# Shaping a minibinder against an F420-dependent oxidoreductase

A protein surface that mixes hydrophobic side chains, exposed backbone and charged groups poses a chemical problem: a binder must cover the greasy parts without stranding polar groups away from water. Here the surface belonged to a TIGR03618 family F420-dependent PPOX class oxidoreductase from a Chloroflexota bacterium, and the binder had 71 residues. All structures and binding effects were computed, not measured, and may be mistaken.

Target: MTDTRSAASALSSTVRAFLAEPRFATIATVGEDGSPHQAVVWYLLDDEGIVINSAVGRRWPADLVRDGRISVTVPDGTDGYRWVGLDGHVTVLTDQPTAQADIAAMARRYHTDRPDHAEAEIRRFQTQVRISFRVRVNAIHDHLD

Starting binder: NEERKKLLKVAIKLLKEVYSKKNQSESDAEAIIKIIEGESIKELKEILKSLMKALKAIDKGEDFDDDDDDQ

Computed backbone of the complex, before any changes:
């Protein structure tokens, strides 16, 4: 059995409902010298958990390829006392059609009120080499009600 | 084969150039190079097209301070 969700506690229905909204996540990665680095990112939620995506030429995807440890914080955005934390390790997803589909889905999710803007961004992403990362959650920090 | 090796060499060179122009470490570029080393000729050609477009955008000053896509 390699189902990390079973081993690390499955996401509760409350946590899943919270994450299902297109919130902004802050991720923490480990630099080559062990130093912390943070980025604000979009994410997707599916039955297997969270996927994040980046472009070649940025630091945090290189950090994650080198050292897959990750911590994710997803705040409510309005109530500073509400947030979810996820600690884990990433699986690197290098398939270019998949990575492009992932960032396209993210753009549509985060720009549901501006579909023309989302499509323009998706066209711009197609000039980038994209990489997806699946977050394999080991610990959940539930700060919701 | 020789075509794939030639394409890979060019992709590695352009990828290092992207990282250098973005003031990112050579070690970061090397980490990403390991991901692309297994790509097919078809995929390497697409990666090359994207890297050339990225370098052109960087040279114009247009590339990553419009970084709304992963913030």
């Amino acid at each position: 059995m390699t189902d990390t969700r079973s081993a690390a506690s499955a996401l509760s229905s409350t946590v899943r409902a919270f994450l299902a909204e297109p919130r902004f996540a802050t991720i923490a990665t480990v630099g080559e010298d062990g130093s912390p680095h943070q980025a604000v990112v979009w994410y997707l939620l599916d039955d297997e958990g969270i996927v994040i995506n980046s472009a070649v030429g940025r630091r945090w995807p290189a950090d994650l390829v080198r050292d897959g440890r990750i911590s994710v914080t997803v705040p409510d955005g309005t109530d500073g006392y509400r947030w979810v934390g996820l600690d884990g390790h990433v699986t690197v997803l290098t398939d270019q059609p998949t990575a492009q589909a992932d960032i396209a889905a993210m753009a549509r999710r985060y720009h549901t009120d501006r579909p023309d803007h989302a499509e323009a961004e998706i066209r711009r992403f197609q000039t980038q080499v994209r990489i997806s990362f699946r977050v394999r959650v080991n610990a959940i920090h539930d700060h919701l009600d | 084969n020789e075509e794939r090796k030639k394409l890979l060499k060019v992709a590695i060179k352009l990828l290092k150039e992207v990282y250098s122009k973005k003031n990112q470490s050579e070690s970061d570029a090397e980490a990403i190079i390991k991901i692309i080393e297994g790509e097919s000729i078809k995929e390497l050609k697409e990666i090359l097209k994207s890297l050339m477009k990225a370098l052109k955008a960087i040279d114009k000053g247009e590339d990553f301070d419009d970084d709304d896509d992963d913030q």

The binder presented three helices and an acidic tail. Each mutant was compared with the working design, the best found up to then. Substituted residues always belong to the binder, and the residues they contact to the target.

1. I35A/Q71P changed Ile35 in helix 2, which rested on target Val65 and Thr94, and the terminal Gln71, which grazed Val40, Val41 and Trp42. Predicted binding was stronger, and this became the working design. Ala35 kept the Val65 contact, while Pro71 packed against Trp42 and hydrogen-bonded to it through its backbone. A rigid ring may suit that aromatic surface, though neither substitution was tested alone.

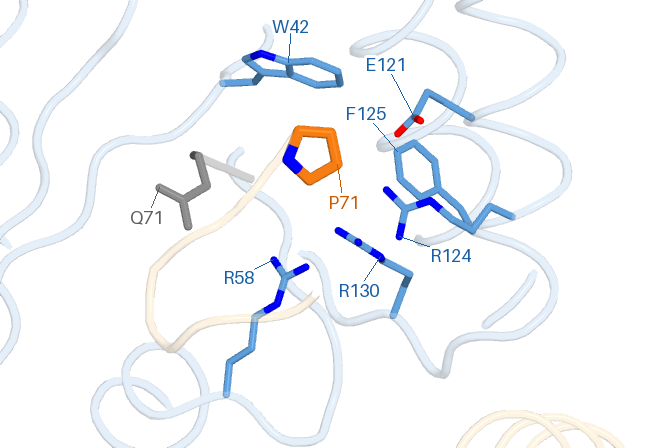
Q71P near target Trp42, Arg58 and Phe125, with the old binder laid onto the new pose; the old side chain is gray, the new one orange and target residues blue. These views use one predicted model apiece and draw its polar contacts as dashes; the description keeps to bonds found in a majority of the models.

2. In S50N/D69T, Ser50 of helix 3 had lain against target Val129, and Asp69 of the tail had brushed Arg58. The pair was computed to be favorable and was carried forward. Asn50 added packing and a hydrogen bond to the backbone of Gln128, and Thr69 bonded to Arg124. Either new polar contact could have helped.

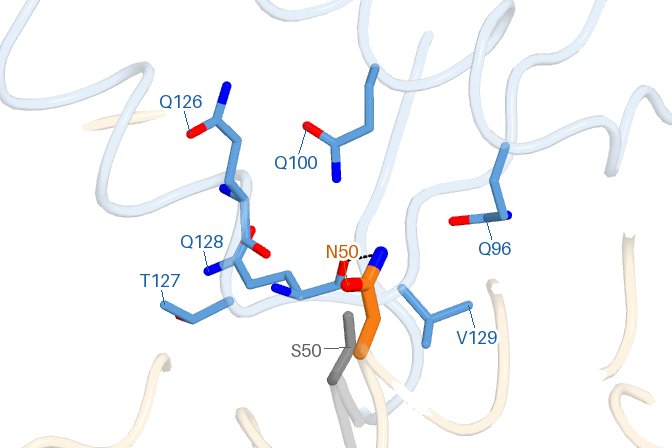
S50N beside target Gln126, Thr127, Gln128 and Val129.

3. Y19D/I32W replaced Tyr19 in helix 1, which covered target Val56 and Gly57 and hydrogen-bonded to the backbone of Gly57 and Arg58, and Ile32, which touched Ala62 and Ile131. The modelled interaction got much weaker. Trp32 reached more of the target, but Asp19 scarcely met Gly57. The added bulk probably could not compensate for losing a residue that supplied both packing and hydrogen bonds.

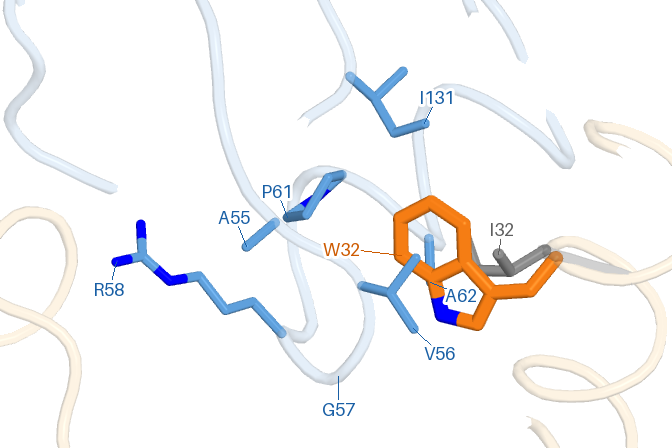
I32W among target Val56, Pro61, Ala62 and Ile131.

4. K22F/D65N altered two peripheral residues, Lys22 near target Gly57 and Asp65 near Arg58. This mutant was predicted to bind far worse. Phe22 found no real packing, and although Asn65 bonded to the Gly57 backbone, the tail lost contacts with target Arg124 and Phe125. These modest changes do not fully explain so large a drop.

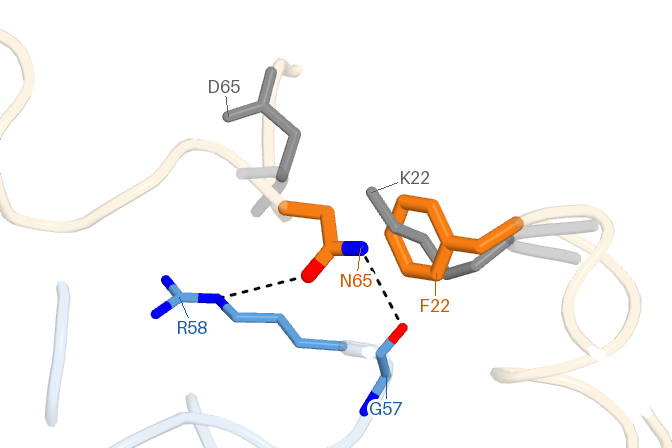
D65N and K22F near target Gly57 and Arg58.

5. E39Q/I47A involved loop residue Glu39, hydrogen-bonded to target Thr94, and Ile47 of helix 3, packed against Gln96. Predicted binding fell sharply. Gln39 still bonded to Thr94, through the target's backbone, but Ala47 left Gln96, as did binder Glu46. Shortening the isoleucine plausibly removed support for helix 3.

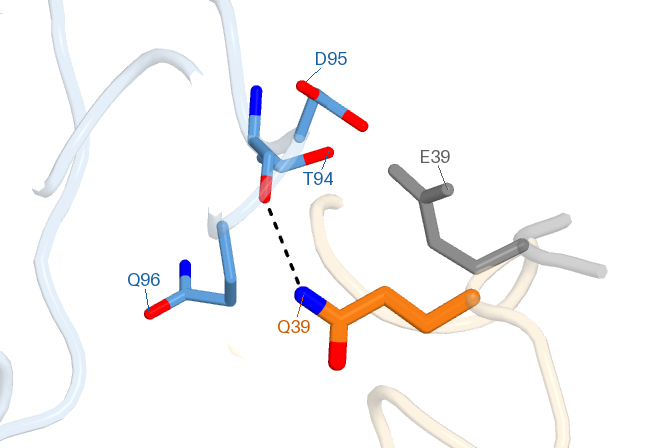
E39Q beside target Thr94, Asp95 and Gln96.

6. L15R/K53R put arginines in place of Leu15, which leaned on target Val56, and Lys53, which leaned on Thr127. The result was computed to be strongly unfavorable. No reliable pose emerged, so the new contacts were unknown. A charge against hydrophobic Val56 is a reasonable suspect, but only that.

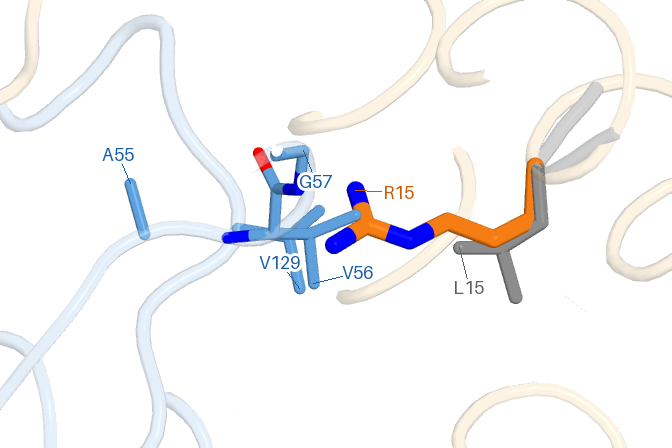
L15R near target Ala55, Val56 and Gly57, with the mutant laid onto the earlier design's pose.

7. A31Q/I36S/D65Q changed Ala31, set against target Ala62, Ile36, set against Thr94, and Asp65, at the edge of Arg58. The modelled interaction weakened greatly. All three new residues made only glancing contact, and binder Tyr19 lost its packing on Val56. Helix 2 may have seated less well with polar groups replacing its nonpolar ones.

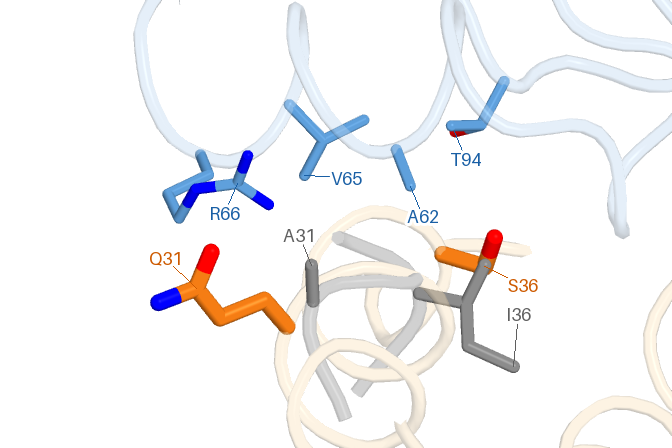
A31Q and I36S facing target Ala62, Val65, Arg66 and Thr94.

8. V18I/E43Q concerned Val18, which skimmed target Val56 and Gly57, and Glu43, which bonded to the Gln96 backbone while lying near the like-charged Asp95. Predicted binding was essentially unchanged, and the working design stayed. Gln43 kept the bond without the charge, while Ile18 only skimmed Gly57. Relieving the apparent repulsion brought no net gain in this pairing.

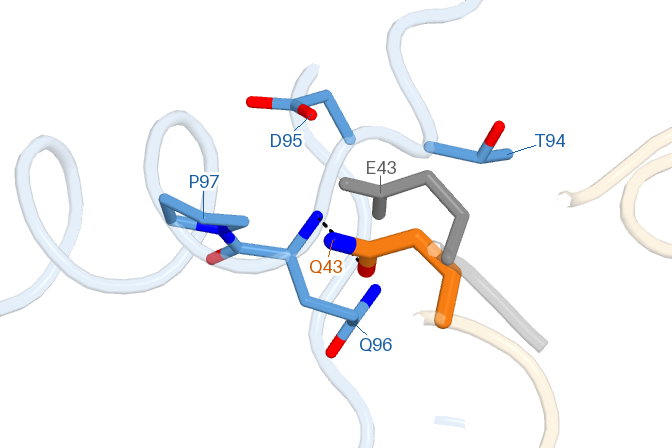
E43Q near target Asp95 and Gln96.

9. S27N/D28W altered the start of helix 2. Ser27 had hydrogen-bonded to target Glu32 and Arg66, while Asp28 had touched Ala62 and formed a salt bridge with Arg66, despite nearby Asp63. The mutant was predicted to bind worse. Asn27 retained Glu32, and Trp28 lay against Arg59 and Ala62, but both links to Arg66 disappeared. The new packing was probably a poor exchange for them.

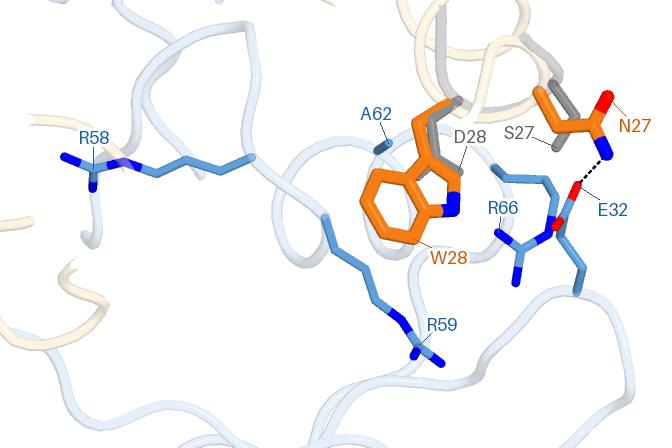
D28W and S27N with target Glu32, Arg59, Ala62 and Arg66.

10. E43D/P71A shortened Glu43, bonded to the backbone of target Gln96, and replaced Pro71, which now touched Val41 and Trp42 and bonded to Arg58. The pair was computed to be roughly neutral and was not kept. Asp43 lost the bond and remained near Asp95, whereas Ala71 settled against Phe24, Val40 and Val41. That hydrophobic patch seemed to accept another small nonpolar residue.

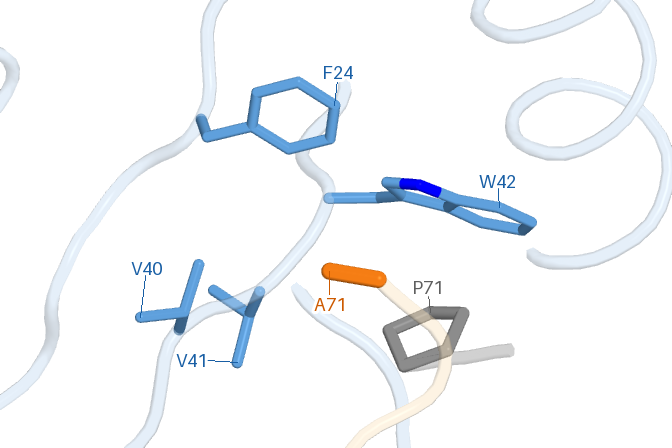
P71A by target Phe24, Val40, Val41 and Trp42, with the old binder laid onto the new pose.

11. Q24R/E46K introduced positive charges at Gln24, loosely near target Gly57 and Arg59, and Glu46, which rested on Gln96. The modelled interaction stayed about level, so neither was retained. Arg24 bonded to the Gly57 backbone but approached the like-charged Arg59, and Lys46 gave up the Gln96 packing. Gains and losses may have cancelled.

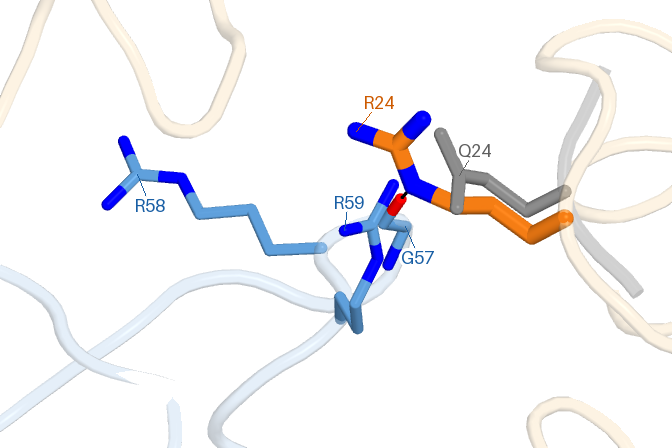
Q24R near target Gly57, Arg58 and Arg59.

12. D70I removed a tail aspartate that touched target Trp42 and Phe125 and formed salt bridges with Arg58 and Arg130. Predicted binding was stronger, and the mutant became the working design. Ile70 packed against Phe24, Val40 and Trp42, while binder Asp65 and Asp67 gained hydrogen bonds to Gln128 and Arg59. This lone substitution suggested that covering the hydrophobic patch was worth more than the salt bridges, since a carboxylate is costly to strip of water. Binder Thr69 also lost its bond to Arg124, which therefore seemed dispensable.

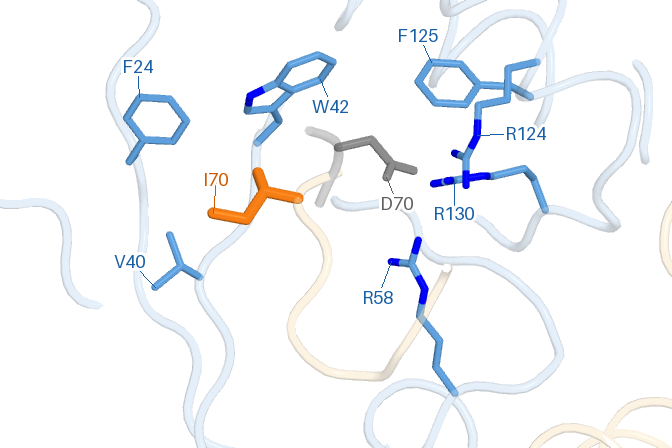
D70I among target Phe24, Val40, Trp42, Arg58 and Arg130.

13. V18Y/Y19P/Q-independent tail packing was not at issue alone here: the full mutant, V18Y/Y19P/P71Q, changed Val18 and Tyr19 beside target Val56 and Gly57, along with Pro71, by then against Trp42, Ile103 and Phe125. It was computed to be highly unfavorable. Tyr18 packed on Val56 and Gly57, but Pro19 made no lasting contact and Gln71 hardly reached Trp42. Proline may also have distorted helix 1, since it lacks the backbone NH that a helix uses.

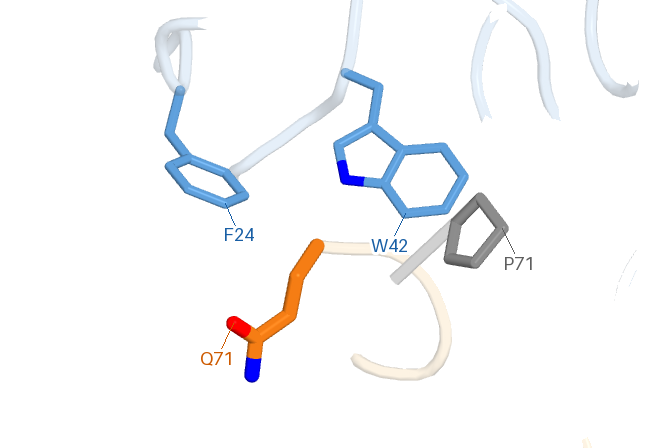
P71Q near target Phe24 and Trp42, with the old binder laid onto the new pose.

14. Y19F/D28P/A31K took the hydroxyl from Tyr19, bonded to the target backbone at Gly57 and Arg58, and replaced Asp28 and Ala31, both in contact with Ala62 and Arg66. Predicted binding was far weaker. The pose shifted, leaving Phe19 and Pro28 barely at Ala62, although Lys31 bonded to the Val65 backbone. Losing two polar anchors together may have let the binder slide.

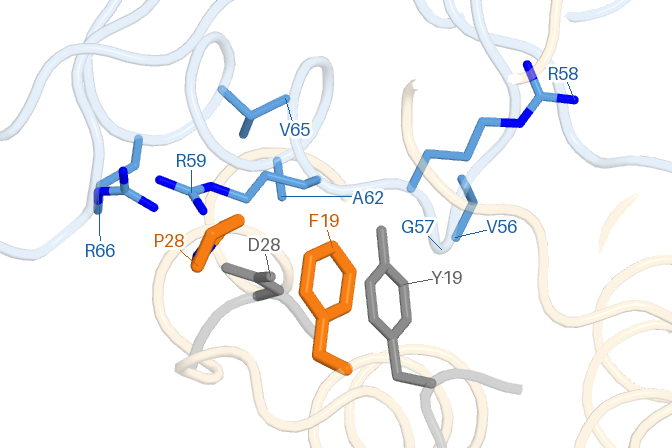
Y19F and D28P near target Val56, Gly57, Ala62 and Arg66.

15. K22R/N50A exchanged Lys22, now resting on target Gly57, and Asn50, resting on Val129. The modelled interaction got weaker. Both contacts survived and Arg22 added a bond to the Val56 backbone, but binder Asp65 lost its bond to Gln128. The contacts offered no clear explanation.

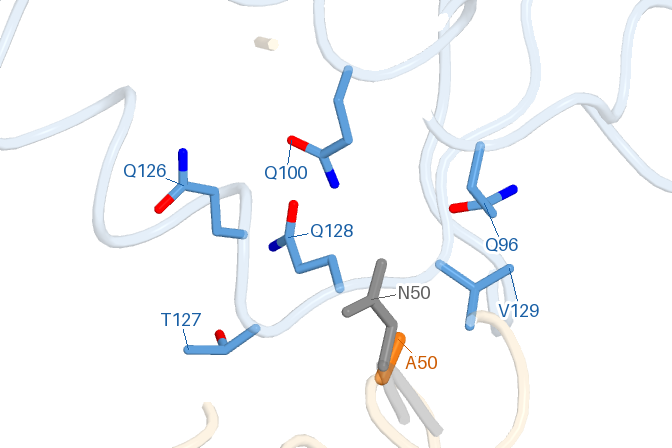
N50A beside target Gln126, Thr127, Gln128 and Val129.

16. V18I/Q24K/L51A changed Val18, marginally near target Val56 and Gly57, Gln24, marginally near Gly57 and Arg59, and Leu51, packed on Val129. The mutant was predicted to bind better and became the working design. Ile18 packed on Val56 and Lys24 bonded to the Gly57 backbone, while Ala51 largely withdrew from Val129. A closer grip on that target loop may have helped, but Ile18 and a similar bond from Arg24 had each appeared in neutral mutants, so no single substitution earned the credit.

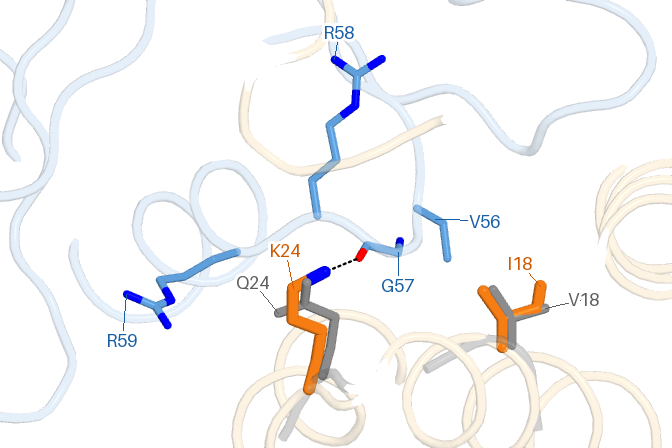
V18I and Q24K along target Val56, Gly57, Arg58 and Arg59.

17. I36L/A54W replaced Ile36, against target Thr94, and Ala54, whose backbone bonded to that of Thr127. The pair was computed to be unfavorable. Both contacts persisted, and Trp54 spread across Ala55, Val56 and Thr127 through Val129. However, binder Ile18, Tyr19 and Lys22 each lost a contact with the Val56 to Arg58 loop, suggesting that the large ring crowded helix 1.

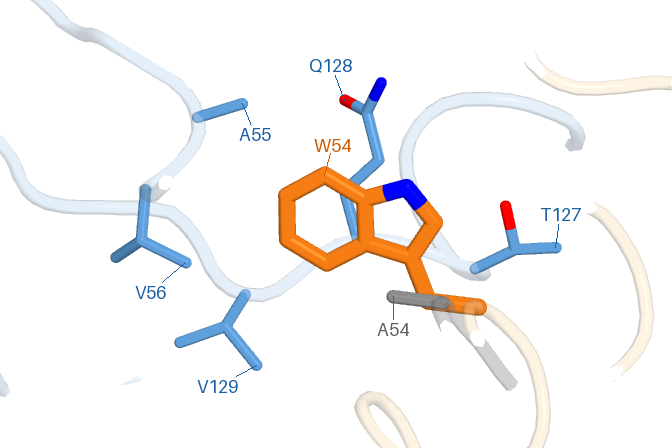
A54W against target Ala55, Val56, Thr127, Gln128 and Val129.

18. D66N neutralized a tail aspartate that only brushed target Arg58. Predicted binding hardly moved, and the working design was retained. Asn66 was equally detached, so this charge appeared to matter little.

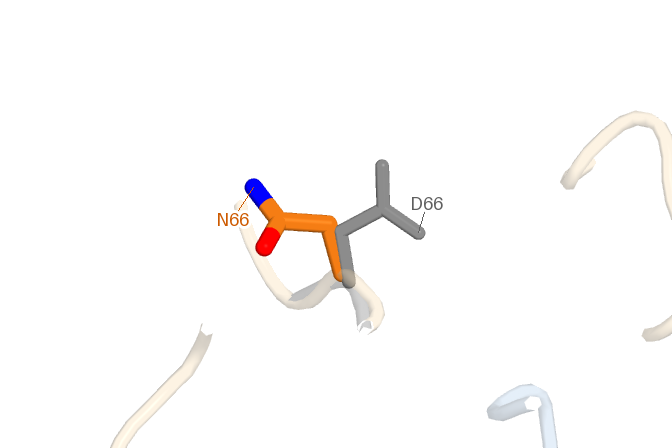
D66N, with no target residue close enough to be drawn.

The best design overall was mutant 16, carrying V18I/Q24K/I35A/S50N/L51A/D69T/D70I/Q71P. It was predicted to bind far better than the starting binder, with a confidently modelled interface.

Final binder: NEERKKLLKVAIKLLKEIYSKKNKSESDAEAIIKAIEGESIKELKEILKNAMKALKAIDKGEDFDDDDTIP

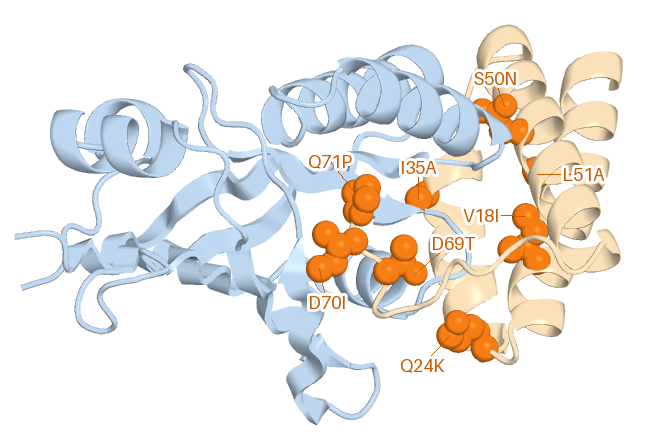
The final complex, with the target pale blue, the binder pale orange and side chains that differ from the start as orange spheres.

The predictions favored nonpolar binder residues at 15 and 18 against target Val56, with Tyr19 and Lys24 hydrogen-bonding to the neighboring backbone. On helix 2, they favored Ser27 and Asp28 toward target Arg66, alanines at 31 and 35 against Val65, and isoleucines at 32 and 36 against Ala62 and Thr94. On helix 3, they favored Ile47 against target Gln96, Asn50 against Val129 and a small residue at 54. In the tail, they favored Ile70 and a compact nonpolar residue at 71 on the patch around target Trp42, while binder positions 43 and 66 seemed tolerant.

Mutants that replaced Tyr19, broke the Arg66 salt bridge, put polar groups on the nonpolar helix faces or added tryptophan there were all predicted to bind worse. Those warnings came from combined substitutions; the clearest single lesson was that the predictions preferred hydrophobic packing to charge at binder position 70.